Client: The target is a zinc/iron-chelating domain-containing protein from the PVC group.

Target sequence: MLKTDNKWYREGLHFECTGCGDCCAGPEEGYIWITKKEIEFLAKHLGLSVEEVKKKHLNRIGRKYSIKEDKKTKDCIFLTRKKDGCRGCAVYPVRPNQCRTWPFWSFNLHTPDQWNMAAARCPGINRGKFYSFEEIEQIKNQKQWWDDN

Starting binder: QTREQYREVMEELIERGVPRNPEELRRMARRALRRAGFSAAEAEAIVRRLRGSRTAADLFFELMDLLSQ

Consultant: The structures and binding effects are all computed, not measured, and may be mistaken.

Client: What does mutating the binder's glutamate 15 to alanine do?

Consultant: Glu15, in helix 1, touches the target's Trp105 and Trp145, hydrogen-bonds to the backbone of Ser106 and Phe107, and pairs with Lys143. The mutation is predicted to be deleterious. No reliable binding mode emerges, probably because a methyl group replaces none of those interactions.

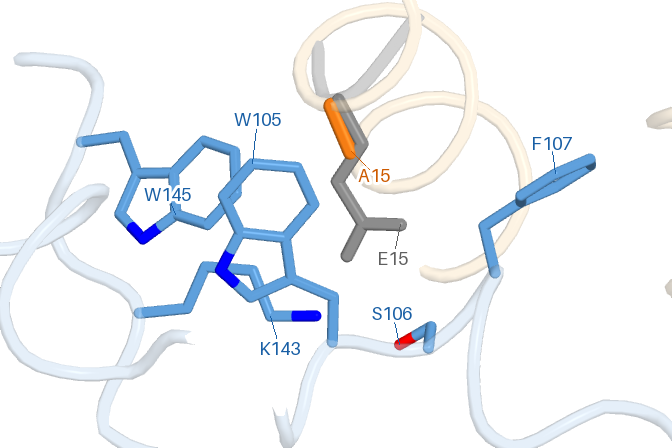
Glutamate 15 to alanine, with the old side chain gray, the new one orange, and target residues including Ser106, Phe107 and Lys143 blue. Here and below, any dashes link polar atoms that lie close in one sampled model; the text follows the consensus of the predictions, so the two can differ.

Client: And phenylalanine 60 to isoleucine, in helix 4?

Consultant: Phe60 rests against the target's Trp33 and Trp146. Predicted binding is much weaker. The binder's placement becomes uncertain, suggesting that these tryptophans prefer a broad ring to a smaller, branched side chain.

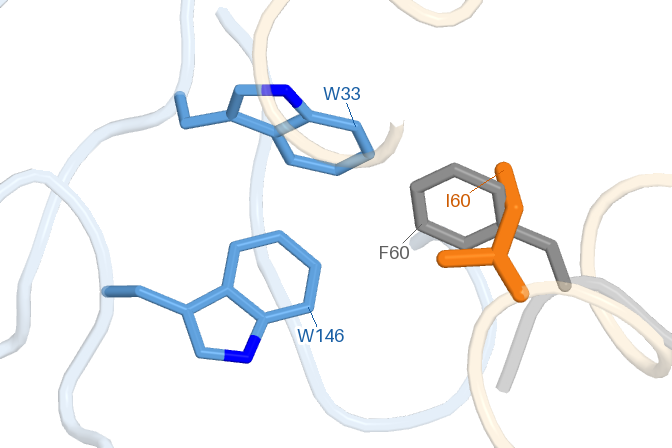
Phenylalanine 60 to isoleucine, beside target Trp33 and Trp146.

Client: Arginine 35 to serine, in helix 2?

Consultant: Arg35 lies against the target's His110. There is a large predicted loss, with no dependable complex. Serine may be too short to maintain that contact.

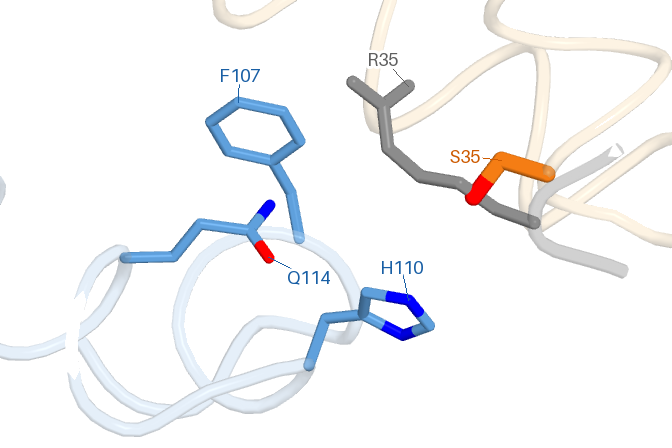
Arginine 35 to serine, near target Phe107 and His110.

Client: Phenylalanine 61 to leucine, in helix 4?

Consultant: Phe61 covers target residues Ile61 through Lys64, plus Trp146. The mutation is predicted to be neutral, so the starting design remains the template. Leucine keeps Ile61, Lys64 and Trp146 and adds Trp33 as the binder shifts. Contacts gained and lost elsewhere may cancel out.

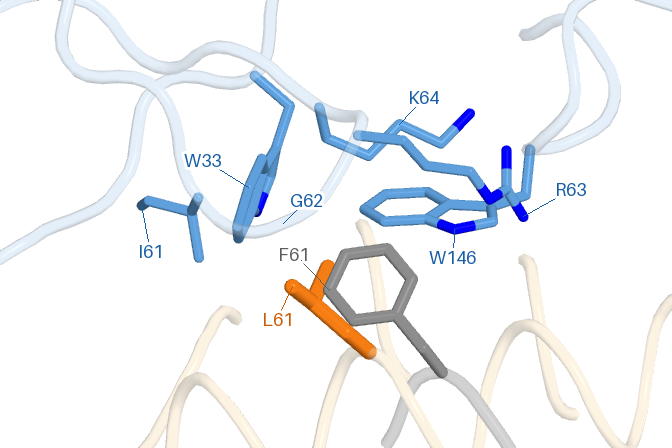
Phenylalanine 61 to leucine, among target Trp33, Ile61, Lys64 and Trp146.

Client: What about combining glutamate 8 to phenylalanine, glutamate 12 to glutamine and valine 18 to leucine?

Consultant: In helix 1, Glu8 has no lasting partner and Glu12 touches target Phe107. Val18, in the following loop, meets target Tyr31 and Trp33. This variant is expected to be a much weaker binder. It cannot be placed reliably, and no single mutation can be blamed.

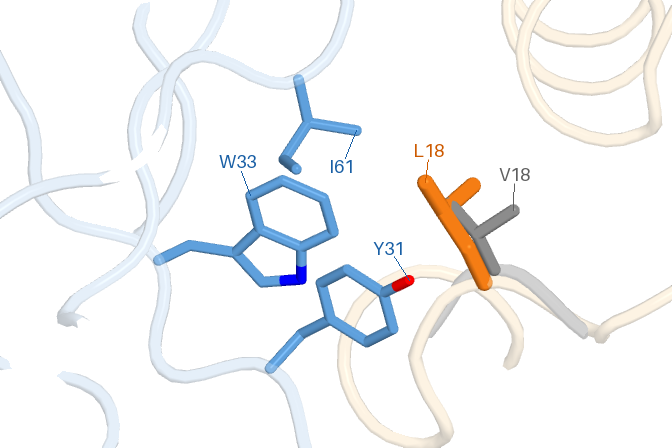
Valine 18 to leucine, beside target Tyr31 and Trp33.

Client: Glutamate 11 to glutamine, in helix 1?

Consultant: Glu11 hydrogen-bonds to the target's Ser106 and forms a salt bridge with Lys143. Predicted binding is stronger, and this variant becomes the template. The binder shifts, and Gln11 keeps Ser106 while trading the salt bridge for a hydrogen bond to target Asn141. An amide, which both donates and accepts hydrogen bonds, may suit this spot better than a charge.

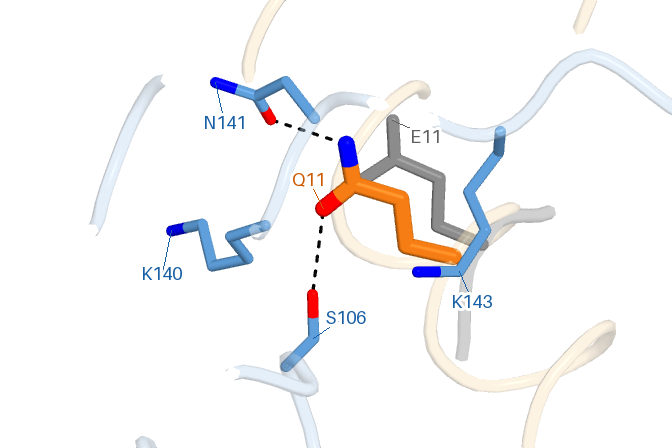
Glutamate 11 to glutamine, with target Ser106, Asn141 and Lys143.

Client: How does phenylalanine 61 to leucine fare on this template?

Consultant: Here Phe61 touches target Trp33 as well as its earlier partners. The result is a predicted loss. Leucine reaches only target Ile61 and Trp146, and the binder's Gln11 loses its hydrogen bonds, so this mutation's effect seems to depend on its surroundings.

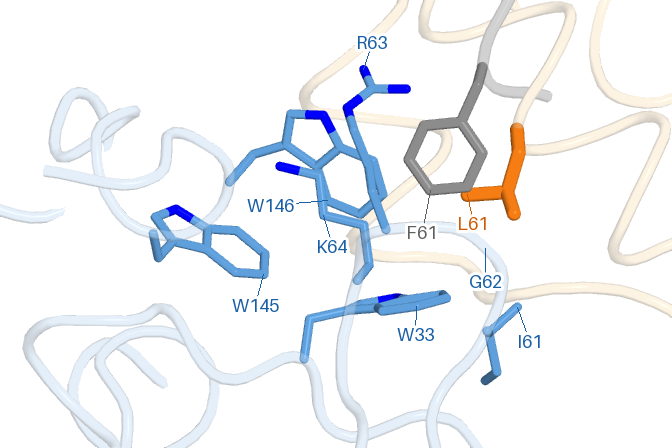
Phenylalanine 61 to leucine, near target Trp33, Ile61 and Trp146.

Client: Glutamate 15 to tyrosine?

Consultant: Glu15 still bonds to the target's Ser106 and Phe107 backbone and pairs with Lys143. The mutation is predicted to be strongly deleterious. No convincing complex forms, perhaps because the ring sacrifices those polar interactions without finding another seat in this template.

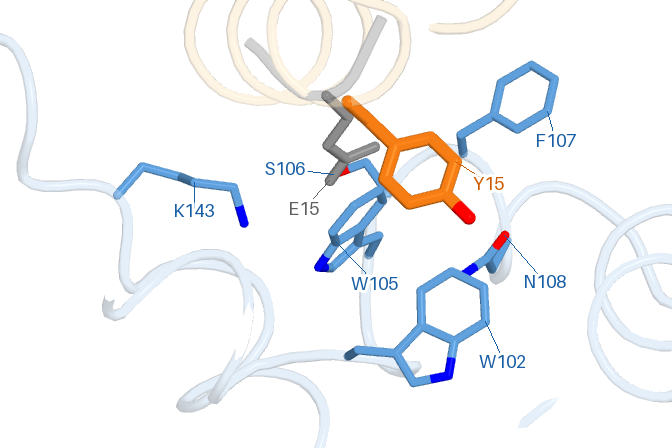
Glutamate 15 to tyrosine, with target Trp105, Ser106, Phe107 and Lys143.

Client: Methionine 64 to asparagine, in helix 4?

Consultant: Met64 leans on the target's Trp146. Predicted binding is weaker. Asparagine only grazes that ring, and the binder moves. Despite new polar contacts elsewhere, a short amide seems a poor substitute for hydrophobic packing.

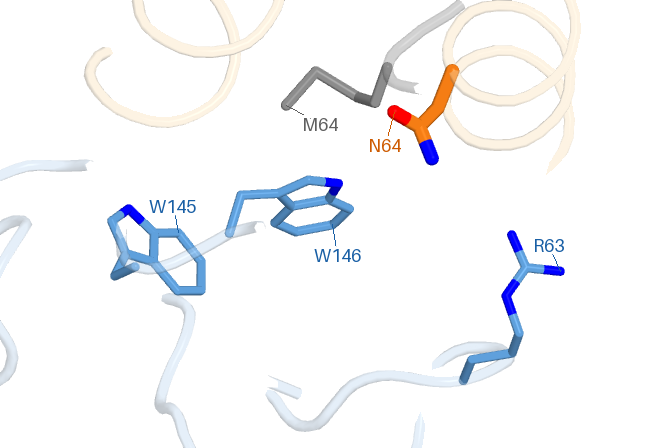
Methionine 64 to asparagine, beside target Trp145 and Trp146.

Client: Glutamate 15 to phenylalanine, valine 18 to tyrosine and aspartate 65 to glutamate together?

Consultant: Glu15 has the same polar partners, Val18 contacts target Tyr31 and Trp33, and Asp65 in helix 4 pairs with target Arg63. The predicted loss is large. Without a trustworthy structure, contacts cannot tell us which mutation is responsible.

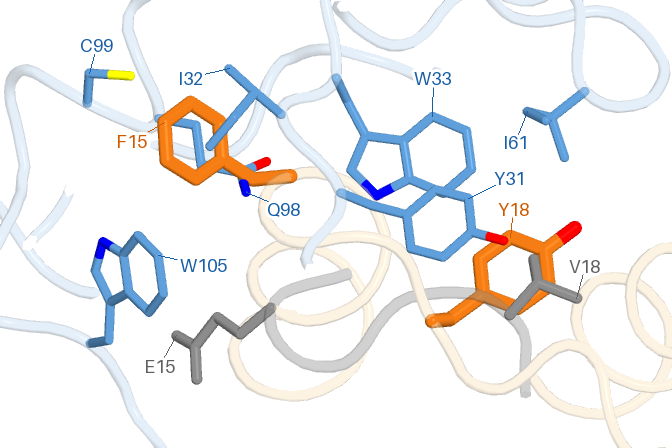
Glutamate 15 to phenylalanine and valine 18 to tyrosine, near target Tyr31, Trp33 and Trp105.

Client: Arginine 35 to asparagine?

Consultant: Arg35 now touches the target's Phe107 and His110. Predicted binding is about the same, and the template keeps arginine. Asparagine lies against His110 and hydrogen-bonds to it, which may explain why it is tolerated where serine is not.

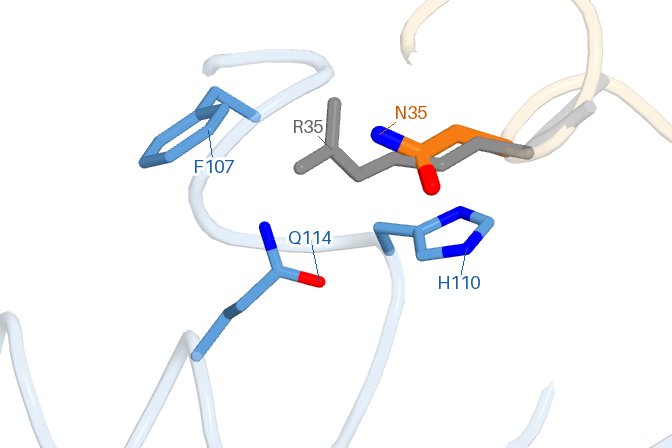
Arginine 35 to asparagine, near target Phe107 and His110.

Client: Valine 18 to isoleucine?

Consultant: Val18 sits against the target's Tyr31 and Trp33, with a backbone hydrogen bond to Tyr31. The mutation is predicted to be beneficial and joins Gln11 in the template. Isoleucine touches both rings without that bond. Its extra carbon plausibly fills the space better while preserving valine's branched shape.

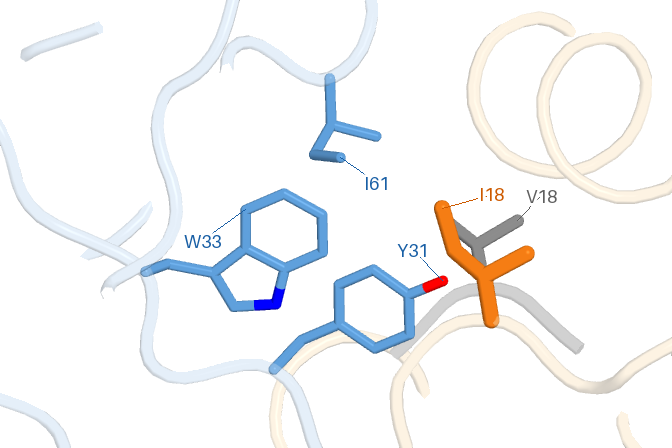
Valine 18 to isoleucine, beside target Tyr31 and Trp33.

Client: Arginine 7 to asparagine, glutamate 12 to serine and isoleucine 18 to valine?

Consultant: Arg7, in helix 1, has no consistent contact, Glu12 touches target Phe107, and Ile18 meets target Tyr31 and Trp33. Predicted binding is far weaker, with no settled arrangement. Earlier templates dock with valine, so the other mutations probably contribute.

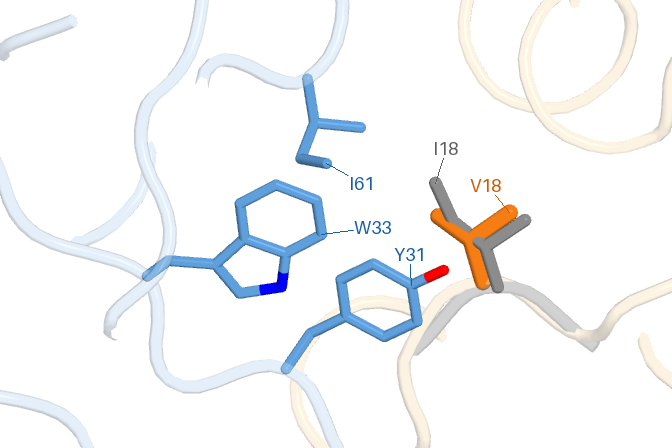
Isoleucine 18 to valine, beside target Tyr31 and Trp33.

Client: Glutamate 8 to methionine, glutamate 15 to phenylalanine and phenylalanine 61 to leucine?

Consultant: In this template, Glu8 pairs with target Lys3 and Lys7, Glu15 bonds to the target's Ser106 and Phe107 backbone, and Phe61 covers target Ile61 through Lys64 and Trp146. The variant is expected to be a stronger binder and becomes the template.

The binder repositions. Met8 meets target Ser106 and His110, while Leu61 meets target Trp33, Ile61, Lys64 and Trp145. Phe15 nestles among the target's Trp102, Phe107, Met117, Ala118 and Arg121, and Gln11 now makes the backbone bonds that Glu15 gives up. That handover may be why a ring at position 15 fits here but not in earlier variants, though no mutation can take the credit alone.

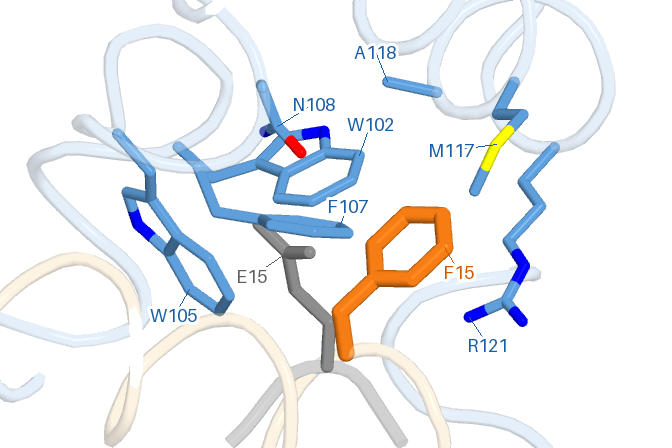
Glutamate 15 to phenylalanine, among target Trp102, Phe107, Met117, Ala118 and Arg121.

Client: Methionine 10 to proline, arginine 16 to proline and leucine 61 to phenylalanine?

Consultant: Met10 rests on target Trp145 and Trp146, Arg16 brushes target Phe107, Met117 and Arg121, and Leu61 has the partners just described. The combination is predicted to be severely deleterious. No clear binding mode remains. Proline lacks the backbone hydrogen that helices rely on, so disruption of helix 1 is plausible, but the effects cannot be separated.

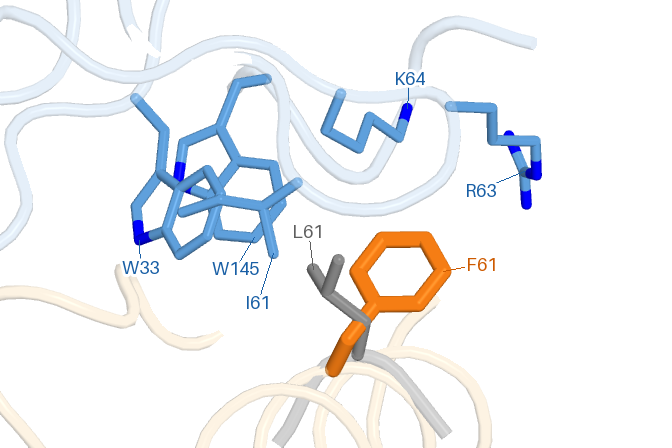
Leucine 61 to phenylalanine, near target Trp33, Ile61, Lys64 and Trp145.

Client: Glutamine 11 to aspartate?

Consultant: Gln11 touches the target's Trp105 and Trp146 and bonds to its Ser106 and Phe107 backbone. There is a predicted loss, so glutamine stays. Aspartate keeps those bonds and gains a salt bridge to target Lys143, but the binder shifts and its Arg7 loses contacts with target Asn141, Gln142 and Trp146. Those losses may outweigh the new charge pair.

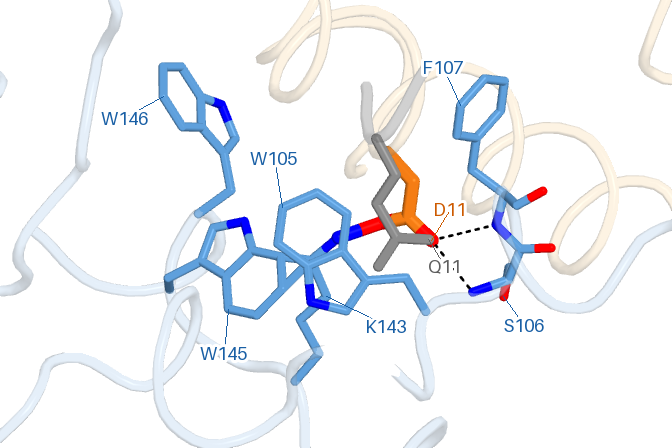
Glutamine 11 to aspartate, with target Trp105, Ser106, Phe107 and Lys143.

Client: Which design comes out best overall?

Consultant: It carries glutamate 8 to methionine, glutamate 11 to glutamine, glutamate 15 to phenylalanine, valine 18 to isoleucine and phenylalanine 61 to leucine. Its interface is modelled with confidence, and predicted binding is much stronger than at the start.

Final binder: QTREQYRMVMQELIFRGIPRNPEELRRMARRALRRAGFSAAEAEAIVRRLRGSRTAADLFLELMDLLSQ

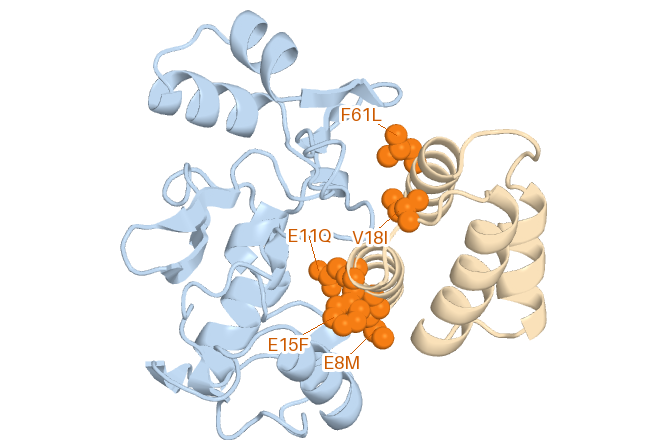
The final complex, with the target pale blue, the binder pale orange and the mutated side chains as orange spheres.

Client: So what does this target want from a binder?

Consultant: The predictions favor hydrophobic cover for the target's Tyr31, Trp33, Trp145 and Trp146, supplied by the binder's Met10, Ile14, Ile18, Phe60, Leu61 and Met64. They prefer a neutral amide to an acid at position 11, bonding to the target's Ser106 and Phe107 backbone. Position 15 takes either a hydrogen-bonding glutamate or, in the company of Met8 and Leu61, a phenylalanine reaching toward target Trp102 and Met117. Around this core, the favored design has Arg7 bonding to the target backbone from Lys140 to Gln142, and Asp65 pairing with target Arg63.

The predictions argue against isoleucine at 60, a short polar residue at 64, serine at 35, alanine or tyrosine alone at 15, and probably prolines in helix 1. They also favor judging mutations in context, since leucine at 61 is neutral in one template, deleterious in another and part of a predicted gain in a third.